A phenylalanine on a helix was the most distinctive residue of this site on the target, a DUF4258 domain-containing protein from Rhodospirillaceae. The binder was a 122-residue nanobody. All structures and binding effects described here were predicted by computation, and none was measured.

Target sequence: MARRNVPTPIFPAHTKRLHALVSAHDCGFKYTFHALEEMTKADILRNDVEYVLRRATVQKVEQNQFEETWNCVGSDMDERRLEIVVVAYEREIKIKIITAWVRRP

Starting nanobody: DVQLVESGGGSVQAGGSLRLSCAASGRGVIIDEMAWFRQAPGKEREFVVAIDTYGGSTSYADSVKGRFTISVDNAKDTVYLQMNSLKPEDTAVYYCAALGWRLGTRIQNEYWGLGTQVTVSS

Here is the predicted structure of the unmutated complex.
Amino acid sequence: MARRNVPTPIFPAHTKRLHALVSAHDCGFKYTFHALEEMTKADILRNDVEYVLRRATVQKVEQNQFEETWNCVGSDMDERRLEIVVVAYEREIKIKIITAWVRRP
Amino acid sequence: DVQLVESGGGSVQAGGSLRLSCAASGRGVIIDEMAWFRQAPGKEREFVVAIDTYGGSTSYADSVKGRFTISVDNAKDTVYLQMNSLKPEDTAVYYCAALGWRLGTRIQNEYWGLGTQVTVSS
């Protein structure tokens, strides 16, 4: 039996913008204490976030009263599937990490 | 670099109040967020409260919400934690922490104080 292919990203334009941003040599990764606390609970390191974001697909885009957030999904070096919620500041060459967790299969 | 110095810890009876201060000093660093953490004997360090210095947004642990209030005095580079209705389970070493950028770099650093003891007796 043929297996279903992995779904394509729903937001290919955002995915391209994500990769361009986080691959810039001088990209600043801005964490919050909330994000760091959630990462600690899941044993997610800053290096895991950076690795995943360079390879992730944007699978959700939401607006809140302040900022547009992107849900980025990808695998880390331990083959865990991570979901990372970010805000992109493309003009400042920064990316804010709102939260991160390990996705269920 | 930034140095964080906590003060205002002490002993108080349950139901009492204390006000902690954290003075930030240093040159060439922009602070994004400041926070208080605490560690009780035999337990892991836990988050208490944070404040985003840019937008003033605050986040409180559920165990302290409604009892603790964080504020910032930007003129003195100082963060305060007003602790009301204290309980014995609030007994811990309280650490001030900050997330910031050294000017000219794109690497965010964590800065930690040495802590101040808070003891709440029955």
């Amino acid at each position: 039996m043929a297996r279903r292919n992995v779904p394509t990203p729903i937001f290919p334009a955002h995915t391209k913008r994500l990769h361009a941003l986080v691959s810039a040599h001088d990209c600043g990764f801005k964490y919050t204490f909330h994000a760091l606390e959630e990462m600690t609970k899941a044993d997610i390191l800053r290096n895991d976030v950076e690795y995943v974001l360079r390879r992730a697909t944007v699978q959700k885009v939401e607006q809140n009263q302040f900022e547009e957030t992107w849900n980025c999904v990808g695998s880390d070096m331990d083959e865990r599937r991570l979901e990372i919620v970010v805000v992109a500041y493309e003009r400042e060459i920064k990316i804010k990490i709102i939260t991160a967790w390990v996705r269920r299969p | 670099d930034v140095q964080l110095v906590e003060s205002g810890g002490g002993s108080v009876q349950a139901g009492g109040s204390l006000r902690l201060s954290c003075a930030a000093s240093g040159r060439g660093v922009i602070i994004d967020e400041m926070a208080w953490f605490r560690q009780a004997p035999g337990k892991e360090r836990e988050f208490v409260v944070a404040i985003d210095t840019y937008g003033g947004s605050t986040s409180y642990a559920d165990s302290v919400k409604g009892r603790f209030t964080i504020s910032v005095d930007n003129a003195k580079d100082t963060v305060y934690l007003q602790m009301n209705s204290l309980k014995p389970e609030d007994t811990a070493v309280y650490y001030c922490a900050a997330l910031g950028w050294r000017l000219g770099t794109r690497i965010q650093n964590e800065y930690w104080g040495l802590g101040t003891q808070v003891t709440v007796s029955s």

Numbering runs sequentially along each chain, without an antibody scheme, and every replacement was in the binder. At the start, the target's Phe33 lay against binder Glu33, Ala35, Phe37, Ala97 and Leu99. Nearby, binder Asp32, Trp101 and Gln108 met a target strand carrying Lys30. Each candidate was built from and compared with the reference, the best design up to that point.

## Candidate 1

Predicted affinity improved after changing glycine 55 to asparagine and alanine 98 to methionine. Gly55 in CDR2 had made no steady contact, whereas Asn55 rested on the target's Phe66. Met98, like the alanine, only grazed target Phe33. Binder Ser57 also reached target Phe66, Asp52 formed a salt bridge with target Lys96, and Trp101 met target Phe29. A better seated CDR2 probably helped, and both replacements were carried forward.

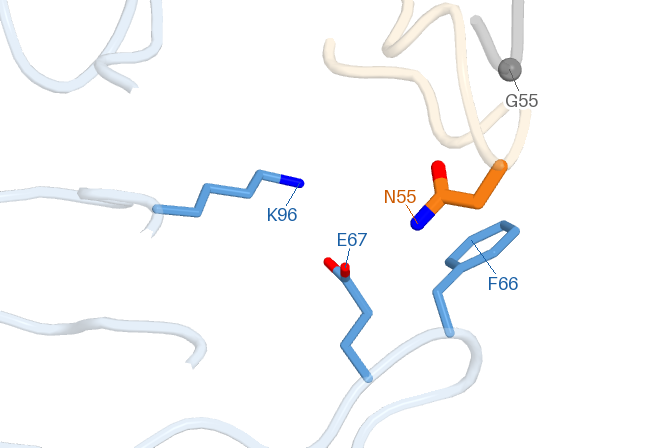
Glycine 55 to asparagine, with the old side chain gray, the new one orange, and target Phe66, Glu67 and Lys96 blue. Throughout, dashed lines are the polar contacts of just the one model drawn; the discussion ignores those that don't recur across predictions.

## Candidate 2

With glutamate 33 to glycine, aspartate 52 to threonine, asparagine 55 to leucine and glycine 56 to serine in place, predicted binding was far weaker than for the reference. No reliable complex emerged. Binder Glu33 had hydrogen-bonded to the backbone of target Phe33, which glycine has no side chain to do, and neutral threonine could not keep the salt bridge to target Lys96. Either loss may have mattered.

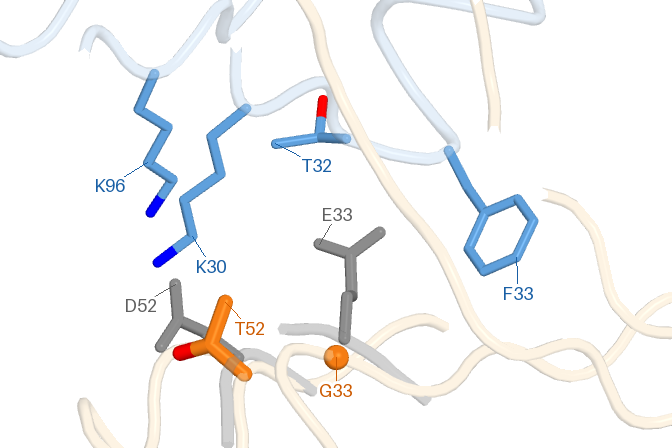
Glutamate 33 to glycine and aspartate 52 to threonine, laid onto the earlier pose beside target Lys30, Thr32, Phe33 and Lys96.

## Candidate 3

Basically, changing isoleucine 30 to tryptophan and glutamate 33 to aspartate pushed predicted binding downward. Neither residue at binder position 30 touched the target steadily, and Asp33 kept the glutamate's packing and hydrogen bond. Binder Asp32 gained a salt bridge to target Lys30, while Glu110 left target Leu36. These contacts did not clearly explain the decline.

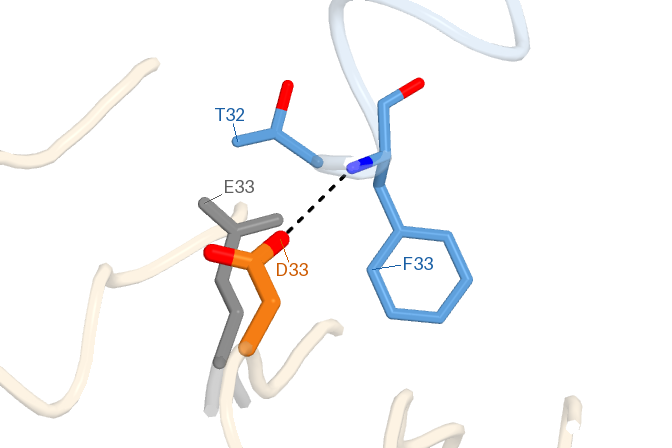
Glutamate 33 to aspartate, beside target Thr32 and Phe33.

## Candidate 4

Computed affinity after changing aspartate 32 to tyrosine and glutamine 108 to arginine fell sharply, and the binder's placement became uncertain. Both original residues had leaned on target Lys30, and Gln108 had also hydrogen-bonded to the backbone of target Tyr31. Removing an acid and adding a positive charge beside a lysine was plausibly unfavorable.

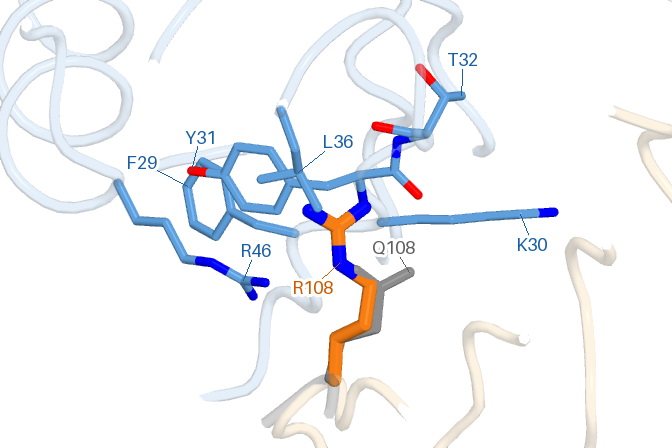
Glutamine 108 to arginine, laid onto the earlier pose near target Lys30, Tyr31 and Arg46.

## Candidate 5

With glutamate 33 to serine and arginine 106 to tyrosine in place, modelled binding was weaker than for the reference. Ser33 still touched target Phe33 but lost the backbone hydrogen bond and the contact with target Thr32. Tyr106 lay against target His25 and Asp26, without arginine's hydrogen bonds to the target backbone. Gains elsewhere, including binder Ala50 meeting target Phe33, apparently did not compensate.

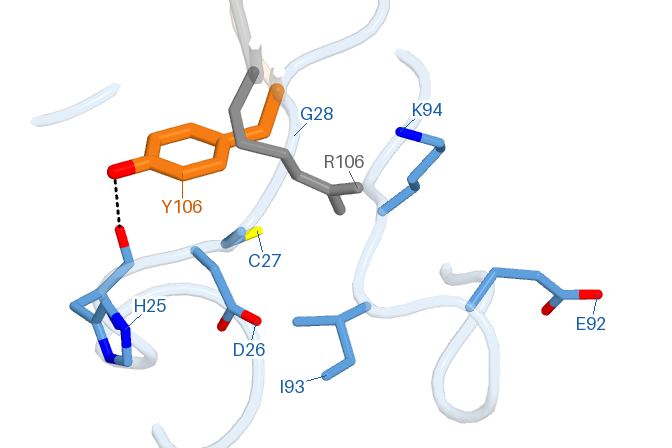
Arginine 106 to tyrosine, near target His25, Asp26, Glu92 and Ile93.

## Candidate 6

Changing aspartate 32 to proline and alanine 97 to glutamate drove predicted binding far downward, leaving no dependable pose. Proline removed the acid beside target Lys30 and could have constrained CDR1. Glutamate put a charge where the small Ala97 had met target Phe33, a likely cost against an aromatic ring.

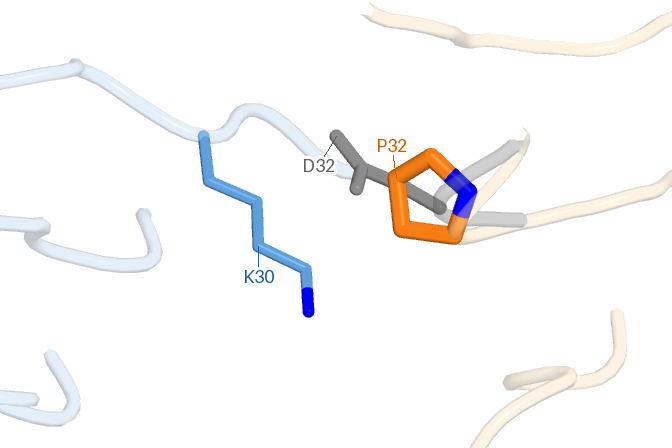
Aspartate 32 to proline, laid onto the earlier pose beside target Lys30.

## Candidate 7

Expected affinity after changing aspartate 32 to asparagine and leucine 99 to isoleucine was greatly reduced. Although both replacements were conservative, the complex could not be modelled with confidence. Asparagine lacks the charge that complements target Lys30. Isoleucine branches closer to the backbone than leucine and may have fitted poorly against target Thr32, Phe33 and Leu36.

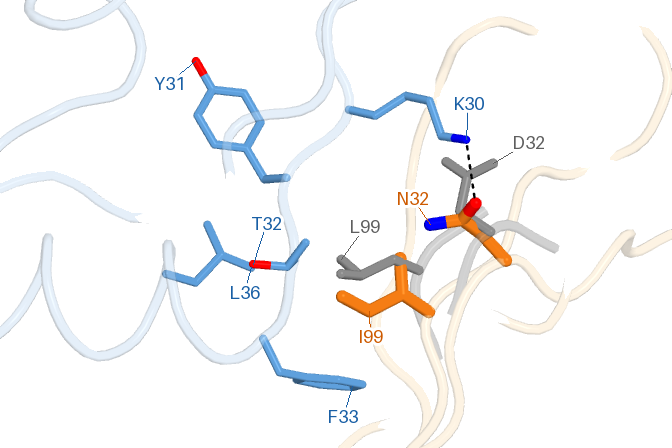
Leucine 99 to isoleucine and aspartate 32 to asparagine, near target Lys30, Thr32, Phe33 and Leu36.

## Candidate 8

With serine 57 to arginine, threonine 105 to glutamine, arginine 106 to asparagine and glutamate 110 to leucine in place, predicted binding was stronger than for the reference. Arg57 kept the contact with target Phe66 and added a salt bridge to target Glu67. Leu110 gave up a salt bridge to target Arg46 and contact with target Leu36, settling instead on target Phe33. Gln105 stayed clear, and Asn106 only brushed the target, without arginine's hydrogen bonds.

Binder Asp32 also paired with target Lys30, and Ala50 reached target Phe33. The new charge pairs and extra nonpolar cover on the ring probably outweighed the losses. All four replacements entered the reference.

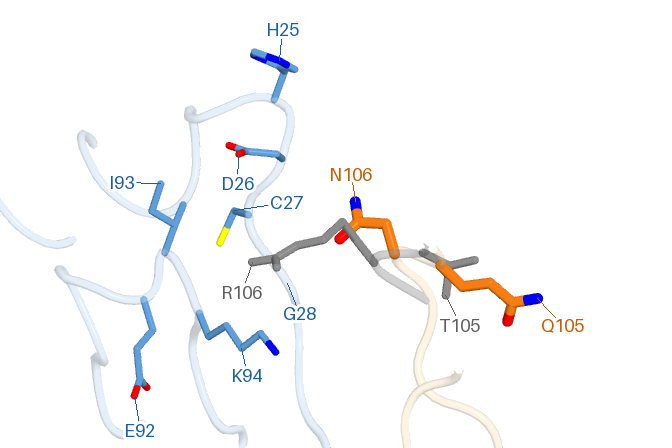
Arginine 106 to asparagine and threonine 105 to glutamine, near target His25, Asp26, Cys27 and Gly28.

## Candidate 9

Together, alanine 35 to glycine, glycine 56 to leucine, leucine 99 to tyrosine and asparagine 106 to aspartate pushed computed binding steeply downward. No trustworthy pose remained. Binder Ala35 and Leu99 had both touched target Phe33, so removing a methyl from one and enlarging the other may have spoiled the fit.

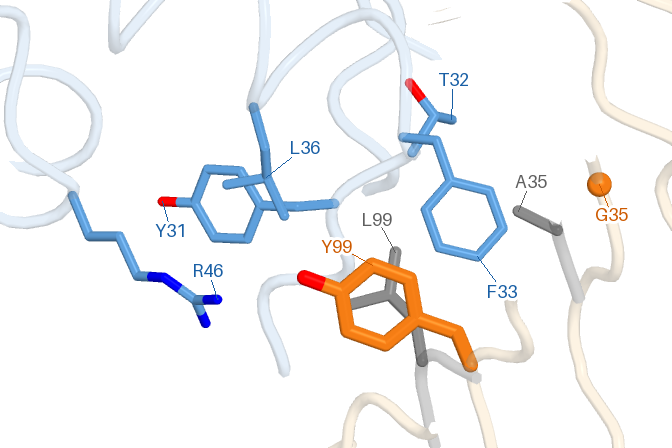
Leucine 99 to tyrosine and alanine 35 to glycine, near target Thr32, Phe33 and Leu36.

## Candidate 10

Predicted affinity after changing alanine 97 to isoleucine, methionine 98 to tryptophan, leucine 99 to isoleucine and asparagine 106 to isoleucine dropped heavily. The binder had no convincing placement. The first three replacements added bulk or branching to consecutive CDR3 positions beside target Phe33, so crowding was a reasonable suspicion.

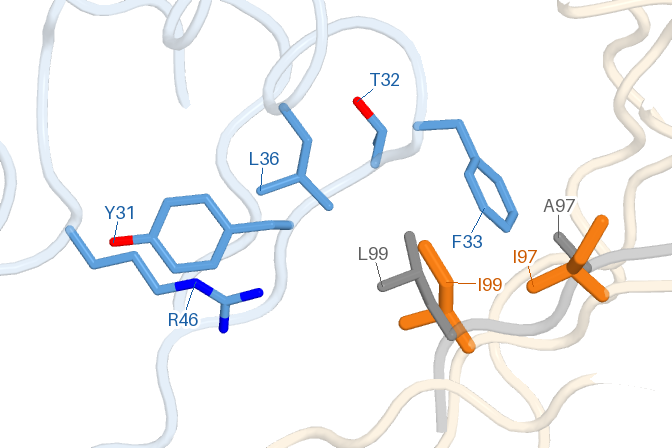
Leucine 99 and alanine 97 each changed to isoleucine, near target Thr32, Phe33 and Leu36.

## Candidate 11

With glycine 100 to alanine and isoleucine 107 to glutamate in place, expected binding was about the same as for the reference. Neither CDR3 position made steady contact before or after, which probably explained the tolerance even for a new charge. The reference stayed as it was.

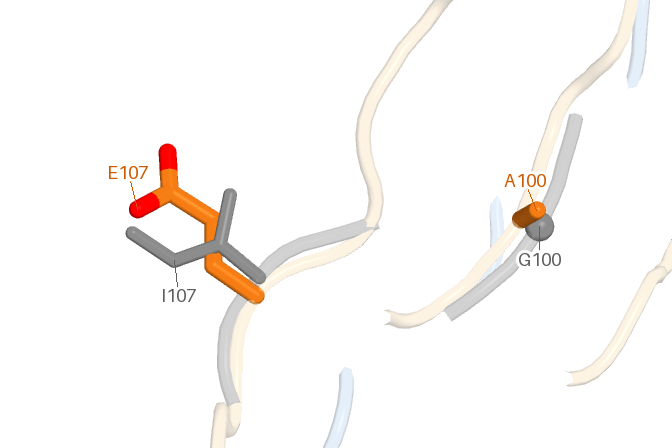
Glycine 100 to alanine and isoleucine 107 to glutamate, with no target residue close enough to draw.

## Candidate 12

Basically, changing alanine 35 to valine and tryptophan 101 to leucine sent modelled binding far downward. Trp101 had spread across target Gly28, Phe29 and Lys30, while the smaller leucine only skimmed target Lys94. Val35 still touched target Phe33, but binder Ala50 no longer did. Losing the broad indole surface was a likely cause, though valine may have contributed.

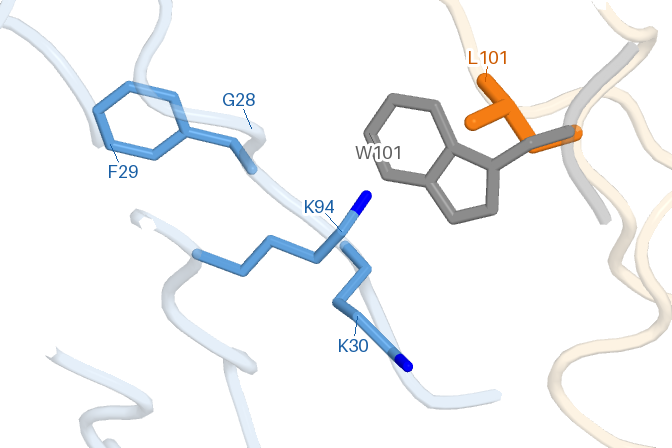
Tryptophan 101 to leucine, near target Gly28, Phe29, Lys30 and Lys94.

## Candidate 13

Computed affinity after changing aspartate 32 to leucine, alanine 50 to tyrosine, glycine 56 to glutamate and leucine 99 to tyrosine was much reduced, with no credible complex. Leucine could not maintain the salt bridge to target Lys30, and two tyrosines probably overfilled the space around target Phe33.

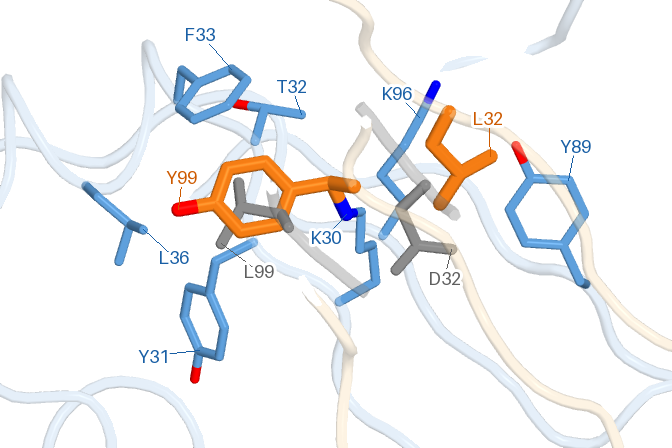
Leucine 99 to tyrosine and aspartate 32 to leucine, near target Lys30, Thr32, Phe33 and Leu36.

## Candidate 14

With alanine 97 to glutamate and leucine 99 to phenylalanine in place, predicted binding was far weaker than for the reference. Both new residues touched target Phe33, but Phe99 lost leucine's contact with target Thr32, and binder Trp101 left target Phe29. Touching the ring was evidently not enough, perhaps because a carboxylate is costly to bury there.

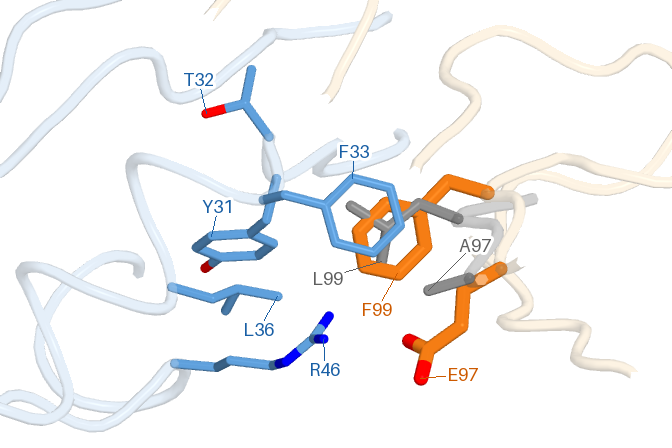
Leucine 99 to phenylalanine and alanine 97 to glutamate, near target Thr32, Phe33 and Leu36.

## Candidate 15

Changing glycine 56 to lysine and glutamine 108 to arginine pushed expected binding sharply downward and left the pose unresolved. Arginine again replaced a neutral hydrogen-bonding residue beside target Lys30. Gly56 had made no steady contact, but its flexibility may have helped shape CDR2.

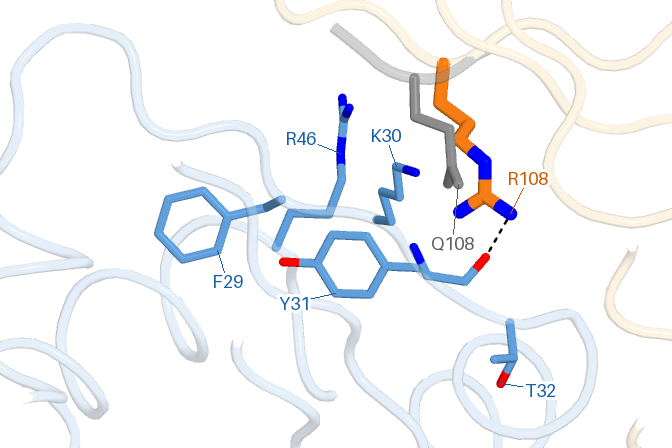
Glutamine 108 to arginine, near target Lys30, Tyr31 and Arg46.

## Candidate 16

Predicted affinity after changing glutamate 33 to aspartate and threonine 53 to tryptophan improved. Asp33 preserved the packing on target Thr32 and Phe33 and the backbone hydrogen bond. Trp53, like threonine, made no steady contact. Binder Ser59 newly packed against and hydrogen-bonded to target His34, while Trp101 left target Phe29.

The benefit may have come indirectly from a shift in CDR2. Asp33 had also appeared in candidate 3, which fared worse, so its companions or the changed reference seemed to matter. Both replacements were carried forward.

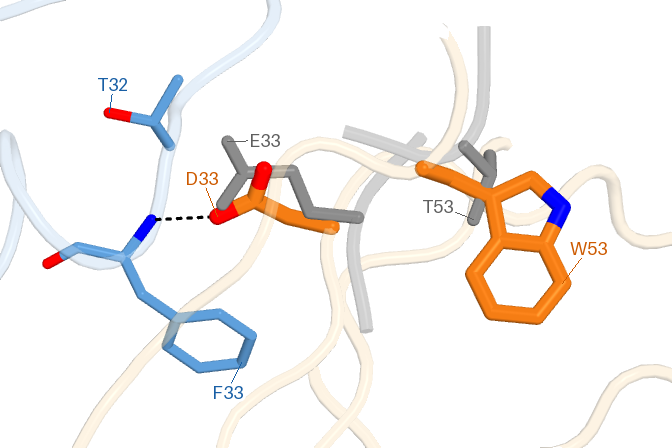
Glutamate 33 to aspartate and threonine 53 to tryptophan, with target Thr32 and Phe33.

## Candidate 17

With aspartate 33 to alanine, methionine 34 to isoleucine, glycine 56 to tryptophan and glutamine 108 to aspartate in place, modelled binding was much weaker than for the reference. No reliable pose was found. Alanine could not make the side-chain hydrogen bond to target Phe33's backbone, and Asp108 was poorly suited to replace glutamine's bond to target Tyr31. Binder Met34 and Gly56 had made only glancing contacts.

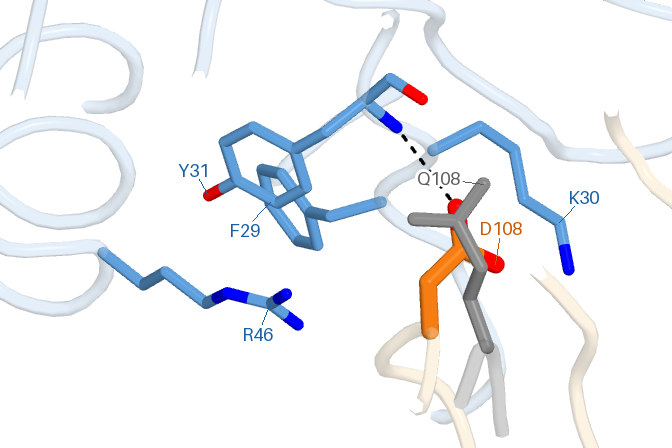
Glutamine 108 to aspartate, near target Lys30, Tyr31 and Arg46.

## Candidate 18

Together, alanine 50 to threonine, serine 59 to lysine, leucine 99 to tyrosine and glutamine 108 to aspartate drove predicted binding far downward. The complex was again uncertain. The original residues had engaged target Phe33, His34 and Tyr31, so several anchors were probably disturbed at once.

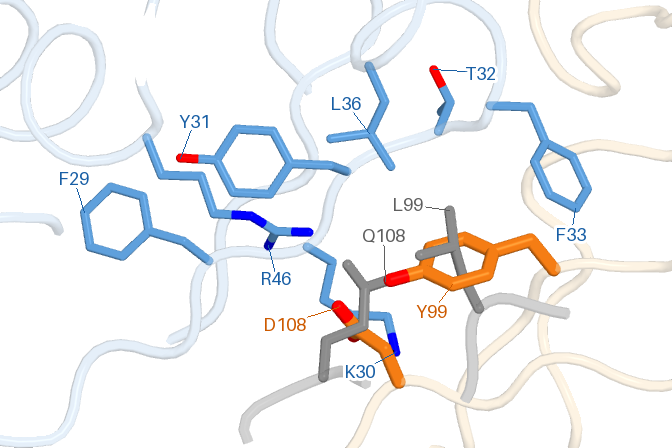
Leucine 99 to tyrosine and glutamine 108 to aspartate, near target Lys30, Tyr31, Phe33 and Leu36.

## What the predictions favored

The best design was candidate 16, which combined its own replacements with those of candidates 1 and 8. It had a confidently modelled interface and was predicted to bind far better than the start.

Final nanobody: DVQLVESGGGSVQAGGSLRLSCAASGRGVIIDDMAWFRQAPGKEREFVVAIDWYNGRTSYADSVKGRFTISVDNAKDTVYLQMNSLKPEDTAVYYCAMLGWRLGQNIQNLYWGLGTQVTVSS

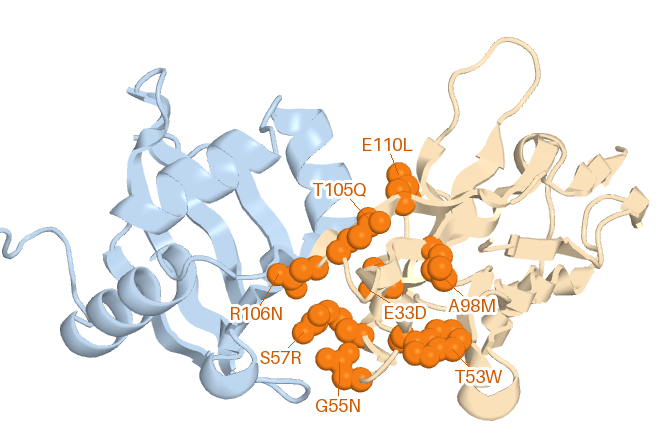
The final complex, with the target pale blue, the binder pale orange and side chains that differ from the start as orange spheres.

Replacements always came in groups, so each position's preference remained an inference. The predictions favored a close nonpolar fit around target Phe33, with small alanines at binder positions 35, 50 and 97, Phe37, and leucines at 99 and 110. They also favored an acid at binder position 33 to hydrogen-bond to that residue's backbone. Along the target strand, they favored binder Asp32 paired with target Lys30, a broad Trp101, and a neutral Gln108 bonded to target Tyr31.

In CDR2, the favored arrangement placed Asn55 and Arg57 against target Phe66 and Glu67, Asp52 opposite target Lys96, and Ser59 on target His34, with glycine retained at 56. The predictions argued against extra bulk or charge in the pocket holding target Phe33, any tested substitute for binder Leu99, a charge at binder position 108, and losing the acid at 32 or 33.